Biochemist: The target is an EVE domain-containing protein from Planctomycetota: MAYWLFKSEPEEYSYDQLLHDKKTWWTGVTNALARKHLRSVAKGDQVLLYHTGKEKQIVGEMVVSRGPTEDPEAGDQKSVMVEVKPQRRLSVPVTLETIKADPIFANWELVRIGRLSVMPVSEELWGKIQELGAGK

The starting design is an 80-residue minibinder: SNEMDIERLLAEFLREHPQSVEMVKENARDGFTEDALVDTLFDMFDTDMEARGINLSEEQKRIGMRLARIVVRQIRREVQ

Predicted complex (target, then binder):
Amino acid sequence: MAYWLFKSEPEEYSYDQLLHDKKTWWTGVTNALARKHLRSVAKGDQVLLYHTGKEKQIVGEMVVSRGPTEDPEAGDQKSVMVEVKPQRRLSVPVTLETIKADPIFANWELVRIGRLSVMPVSEELWGKIQELGAGK
Amino acid sequence: SNEMDIERLLAEFLREHPQSVEMVKENARDGFTEDALVDTLFDMFDTDMEARGINLSEEQKRIGMRLARIVVRQIRREVQ
């Protein structure tokens, strides 16, 4: 079981929309490194949803219900998608500002690669984010 | 000159962030295209500049992309 972070603009697809839909295919990933990461995602993996734009914060958790498959609507055979379901909303959103302030995250792709939309989360960082998201 | 300023900043970035260079090498070994490697390297550089309070102009970004491509080509030769 692995841990990931996916980004979404909340105006395009928010955690609230995911709760309403109950599941969604995660599509539209075009960046080569993000696609590499997405191909490593497996059913049962846990995912943090990060809201971009003005919010810039981790808001909730998702679980992967179907692993990587070809995106039939993409014109590019390199496109992949996974299916996710909502798990739970964090009690306290974890902001990018908070993450950048803590040196434990200094080498994490969220901090290092500003436009990357799919990335791994180590067990250590996952645990820290769970603490921050619980209000501890 | 503007090009010399960006070249110095990029060289400093590469020296200060060996883990970023290693990521580009790993991606090169994994078969990423030159364009994909350049996009990743430049994104990391631009992100570091922003964190230091340096917001590159569009011309500076074009220069940085071109210099990043030279670096990527050197990296690709090293891993072949």

Where do they meet?

Structural biologist: All the structures and binding effects here are computed rather than measured. The target offers Ala32, Leu33 and Lys36 on a helix, and a stretch running from helical Arg112 into a loop at Ile113, Gly114 and Arg115. The binder meets the first patch with Asn27, Asp30 and Phe32, and the second with His17, Met23, Asp43, Met44 and Thr47.

Biochemist: Does binding get worse or better with Thr47→Leu in the binder?

Structural biologist: Much worse, most likely. Thr47, on helix 3, rests against target Arg112 and hydrogen-bonds to the Gly114 backbone. Leucine has no hydroxyl for that bond, which may explain the drop, but the variant cannot be placed reliably, so its contacts are unknown.

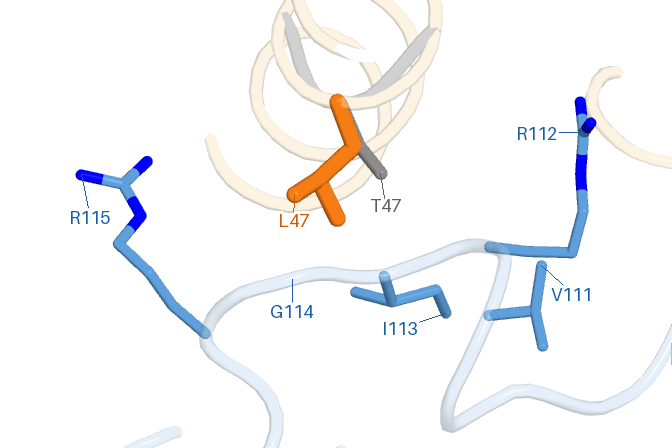
Thr47→Leu laid onto the earlier design's pose near target Arg112 and Gly114, with the old side chain gray, the new one orange and target residues blue. These views use one predicted model apiece and draw its polar contacts as dashes; the text follows the consensus of the predictions, so the two can differ.

Biochemist: How would Met44→Trp change the interaction?

Structural biologist: It is predicted to weaken it greatly. Met44, also on helix 3, lies against target Ile113. No trustworthy pose emerges with tryptophan; perhaps its rigid rings cannot fit where flexible methionine does.

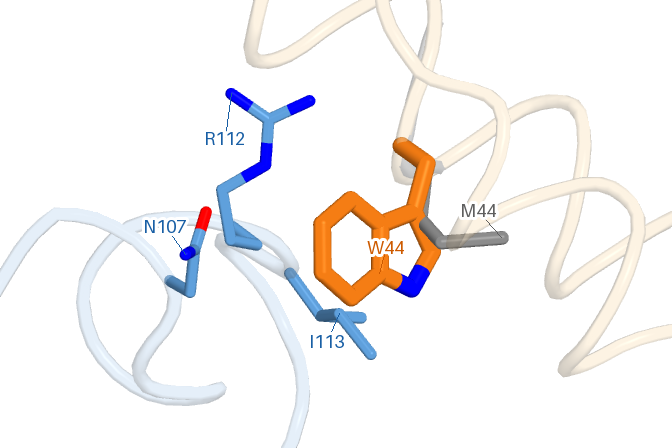
Met44→Trp laid onto the earlier design's pose, near target Asn107, Arg112 and Ile113.

Biochemist: Would Thr40→Leu hurt how the binder sticks?

Structural biologist: No, it should help a great deal, actually. Thr40 on helix 3 only grazes target Leu33, while leucine lightly touches both Leu33 and Ile113. The contacts are modest for such a gain, but a nonpolar side chain probably suits those greasy neighbours better than a hydroxyl. This variant becomes the current lead.

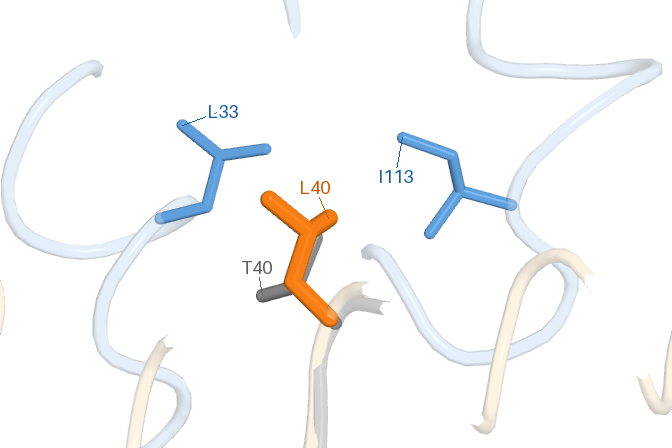
Thr40→Leu beside target Leu33 and Ile113.

Biochemist: Would the Leu40→His variant outcompete the current lead?

Structural biologist: No, it is expected to lose badly. Histidine presses more closely on target Leu33 and Ile113, but binder Ser20 loses its hydrogen bond to target Arg112, and binder Met23 leaves Ile113. A polar ring seems ill suited to this hydrophobic spot.

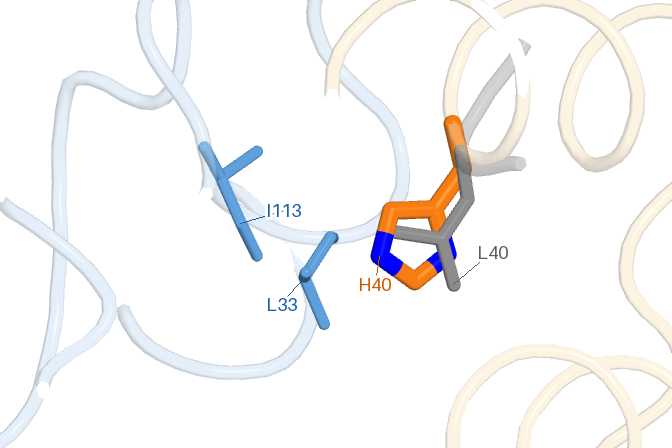
Leu40→His beside target Leu33 and Ile113.

Biochemist: Say whether Phe32→Tyr hurts or helps binding.

Structural biologist: It hurts severely in the prediction. Either ring, on a binder loop, sits against target Ala32, Leu33 and Lys36, though with tyrosine binder Asn27 loses its hydrogen bond to Lys36. The added hydroxyl may be hard to accommodate, but the contacts don't fully explain the drop.

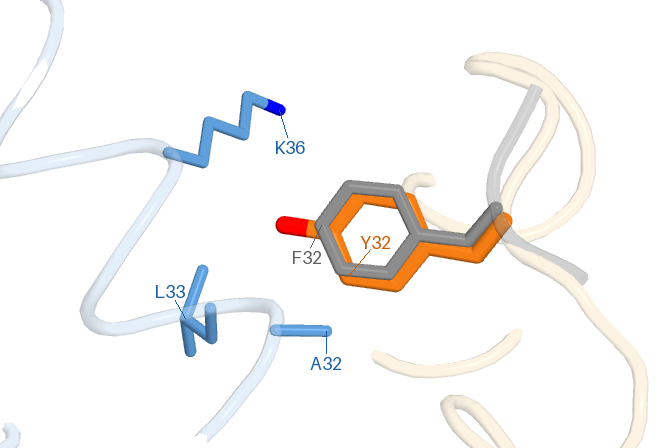
Phe32→Tyr with target Ala32, Leu33 and Lys36.

Biochemist: Describe how the Ala36→Phe variant binds compared with the current lead.

Structural biologist: It is modelled to bind far more weakly. Binder Ala36, on helix 3, just brushes target Ala32. Phenylalanine leans on both Ala32 and Leu33, while binder Phe32 loses touch with Leu33 and binder Asn27 no longer bonds to target Lys36. The new ring may crowd its neighbours.

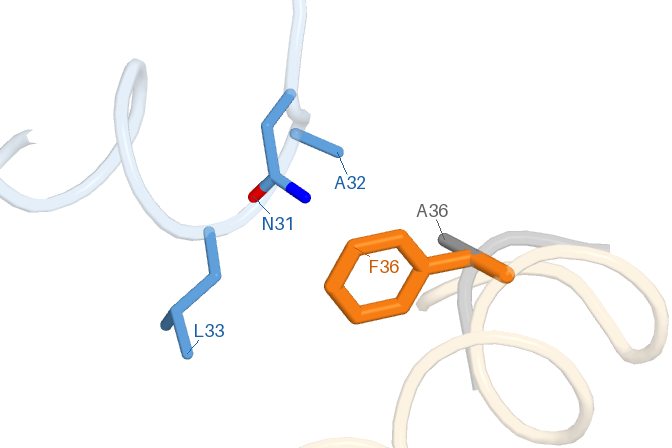
Ala36→Phe with target Asn31, Ala32 and Leu33.

Biochemist: Is binding worse or better with Asn27→Trp?

Structural biologist: Far worse, most likely. This helix 2 position trades a hydrogen bond to target Lys36 for contact with target Leu33. Tryptophan's bulk could matter more than the missing bond.

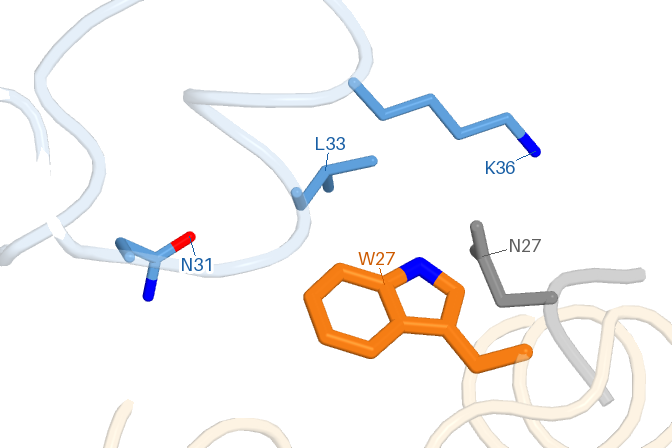
Asn27→Trp with target Asn31, Leu33 and Lys36.

Biochemist: How would Thr47→Tyr change the interaction?

Structural biologist: It should weaken it sharply. Tyrosine spreads over target Val111, Arg112, Ile113 and Gly114, but lacks threonine's bond to the Gly114 backbone. Together with the leucine result, that suggests the site needs a small side chain with a closely held hydroxyl.

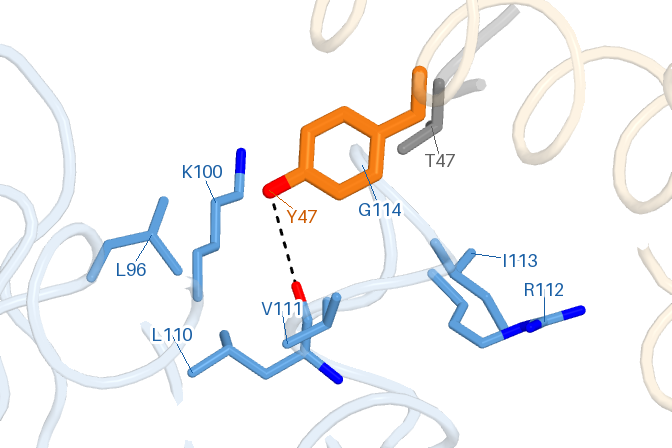
Thr47→Tyr with target residues including Val111, Arg112, Ile113 and Gly114.

Biochemist: Would Leu9→Arg hurt the binder's hold?

Structural biologist: No, likely no real effect is to be expected. Neither residue at this helix 1 position keeps contact with the target, so the added charge has no evident partner. Leu9 stays.

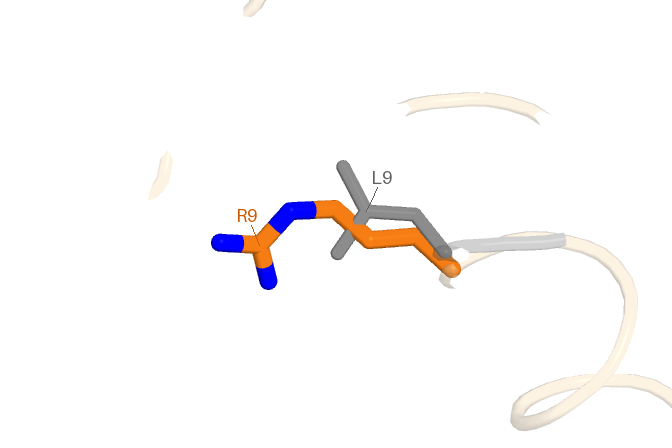
Leu9→Arg, with no target residue close enough to draw.

Biochemist: Would the Met23→Gln variant outcompete the current lead?

Structural biologist: Yes, it is predicted to. Methionine, on helix 2, lies against target Ile113, whereas glutamine hydrogen-bonds to target Glu109 and Arg112. An amide both donates and accepts hydrogen bonds, which plausibly suits this oppositely charged pair. Gln23 joins Leu40 in the current lead.

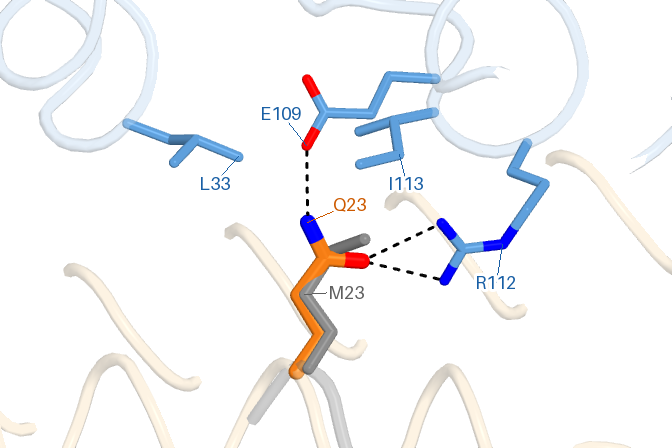
Met23→Gln with target Leu33, Glu109, Arg112 and Ile113.

Biochemist: Does Ala51→Asn hurt or help?

Structural biologist: It helps, as modelled. Alanine on helix 3 makes no lasting contact, but asparagine hydrogen-bonds to target Lys100 and the Val111 backbone. Its longer, polar side chain appears to extend the interface, and the current lead takes on this mutation too.

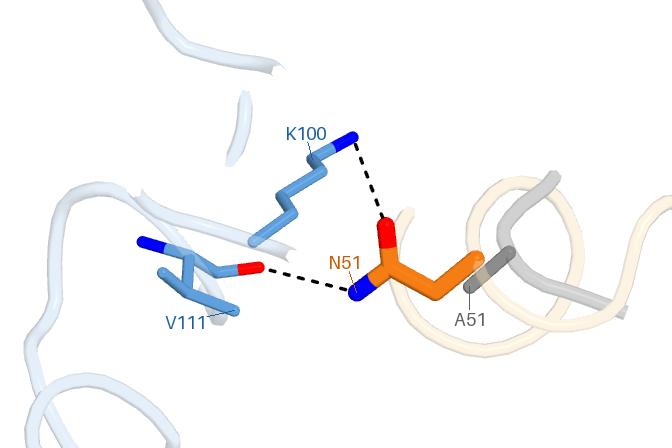
Ala51→Asn with target Lys100 and Val111.

Biochemist: How does the Val24→His variant bind compared with the current lead?

Structural biologist: About equally, by prediction. Neither side chain at this helix 2 position steadily touches the target. Binder His17 gains a hydrogen bond to target Arg112 as binder Gln23 loses its own, and binder Leu40 settles against target Leu33. These shifts may cancel, and Val24 stays.

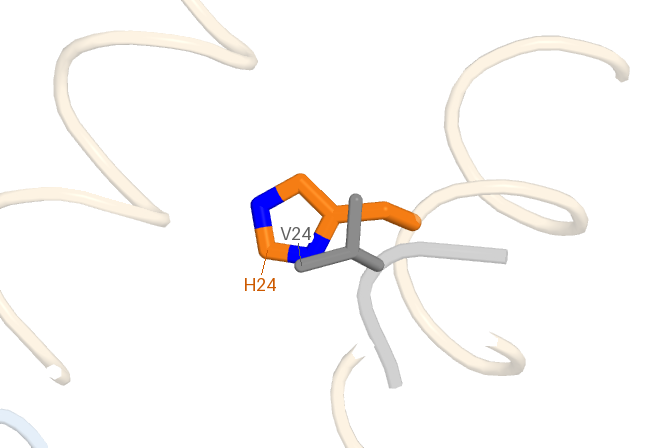
Val24→His, with no target residue near enough to show.

Biochemist: Does binding get worse or better with Ala36→Leu?

Structural biologist: Most likely neither. Leucine makes fuller contact with target Ala32 than alanine does, apparently without the crowding that phenylalanine brings. It earns no predicted gain, so the binder keeps alanine.

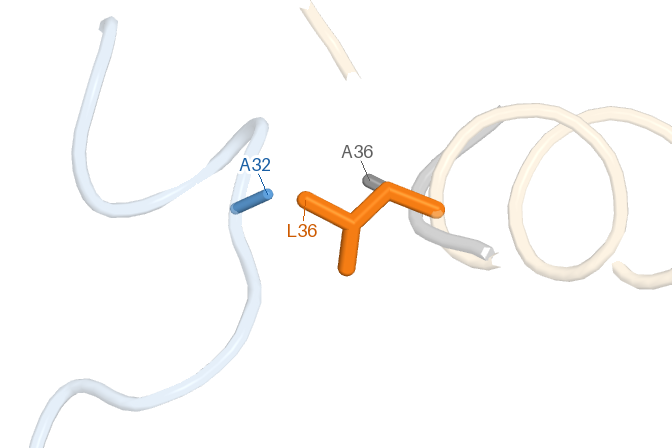
Ala36→Leu beside target Ala32.

Biochemist: What would Asn51→Tyr do to the interaction?

Structural biologist: It is expected to weaken it greatly. The hydrogen bonds to target Lys100 and the Val111 backbone vanish, and tyrosine merely skims Lys100. Its ring presumably cannot put a polar group where the compact amide does.

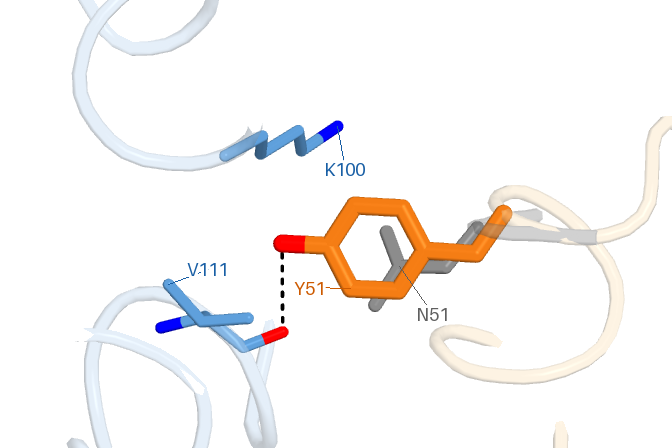
Asn51→Tyr with target Lys100 and Val111.

Biochemist: Would Phe32→Leu hurt how the binder sticks?

Structural biologist: No, it should have no real effect. Leucine keeps the contact with target Ala32 but gives up Leu33 and Lys36, while binder Asp30 moves against Lys36. A smaller nonpolar residue seems adequate here, though the current lead retains Phe32.

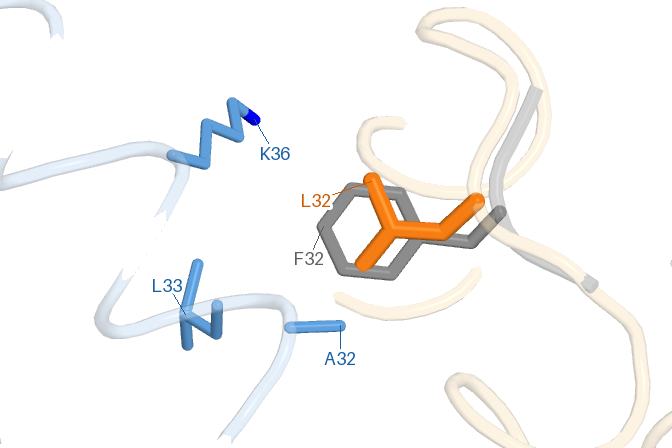
Phe32→Leu with target Ala32, Leu33 and Lys36.

Biochemist: Would the Asp30→Glu variant outcompete the current lead?

Structural biologist: Plausibly not; they look evenly matched in the prediction. Either acid on helix 2 forms a salt bridge with target Lys36, and Asp30 stays. With glutamate, binder Asn27 loses its bond to Lys36 at no apparent cost, so that loss alone probably doesn't explain the earlier large drops.

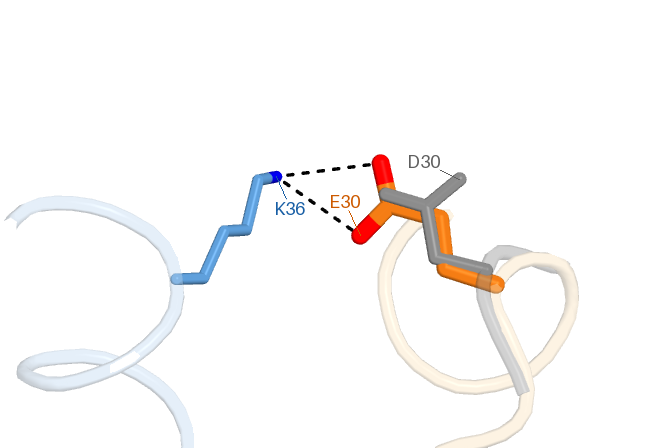
Asp30→Glu beside target Lys36.

Biochemist: Say whether Gln23→Phe hurts or helps.

Structural biologist: Neither, as computed. Glutamine's bonds to target Glu109 and Arg112 go, but phenylalanine rests on target Leu33, and binder His17 picks up a hydrogen bond to Arg112. The new contacts may make up for the old. Gln23 is kept.

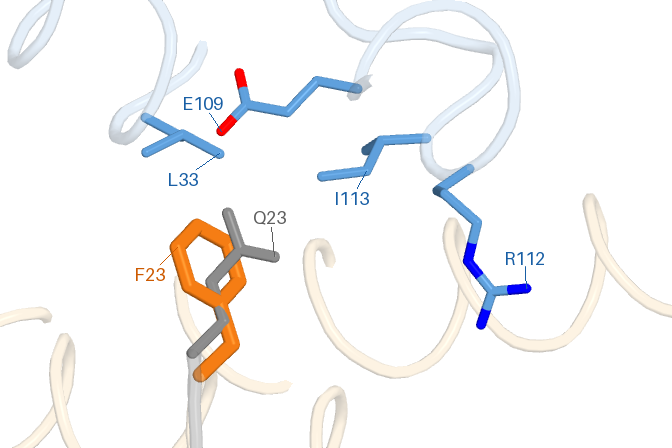
Gln23→Phe with target Leu33, Glu109, Arg112 and Ile113.

Biochemist: Describe how the Gln23→Ala variant binds compared with the current lead.

Structural biologist: It is predicted to bind more weakly. Alanine drops the same hydrogen bonds and makes no steady contact in return. This position seems to need enough length to reach the target, whether through polar or nonpolar contacts.

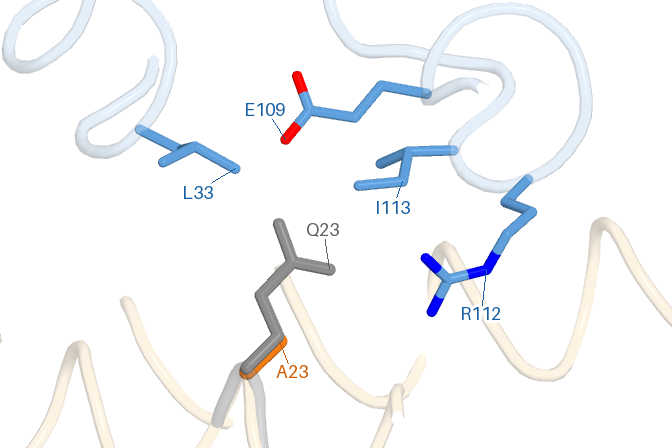
Gln23→Ala with target Leu33, Glu109, Arg112 and Ile113.

Biochemist: Which design ranks best overall?

Structural biologist: The one carrying Met23→Gln + Thr40→Leu + Ala51→Asn, which has a confidently modelled interface and is predicted to bind far better than the start: SNEMDIERLLAEFLREHPQSVEQVKENARDGFTEDALVDLLFDMFDTDMENRGINLSEEQKRIGMRLARIVVRQIRREVQ

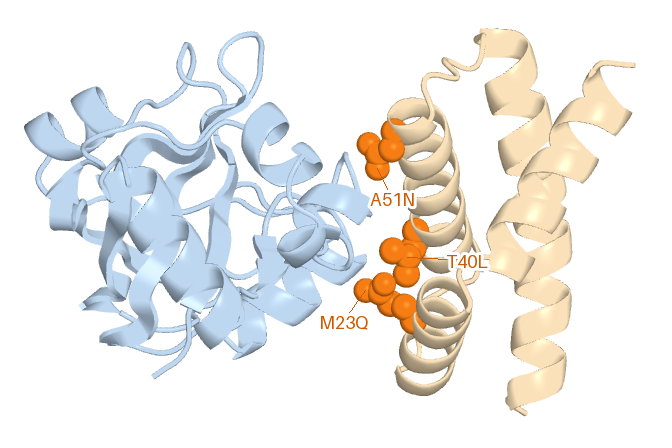
The whole final complex, with the target pale blue, the binder pale orange and the side chains that differ from the start as orange spheres.

Biochemist: So what does this target want from a binder?

Structural biologist: The predictions favor nonpolar side chains around target Ile113, supplied by binder Leu40 and Met44, alongside compact polar ones that reach the target's backbone. Binder Asp43 bonds to the backbone of Gly114 and Arg115, Thr47 to that of Gly114, and Asn51 to that of Val111, as well as to target Lys100. Binder Ser20 adds a bond to target Arg112, though no variant tests it or Asp43.

At binder position 23, they favor glutamine bridging target Glu109 and Arg112, with phenylalanine doing about as well. Near target Ala32, Leu33 and Lys36, binder position 32 takes phenylalanine or leucine, position 30 takes either acid, and position 27 does far better with asparagine than tryptophan.

In the binder, the predictions argue against large aromatics at 27, 36, 44, 47 and 51, leucine at 47, threonine or histidine at 40, tyrosine at 32 and alanine at 23. Several of those touch more of the target yet fare much worse, so matching size and polarity to each spot appears to matter more than adding contact.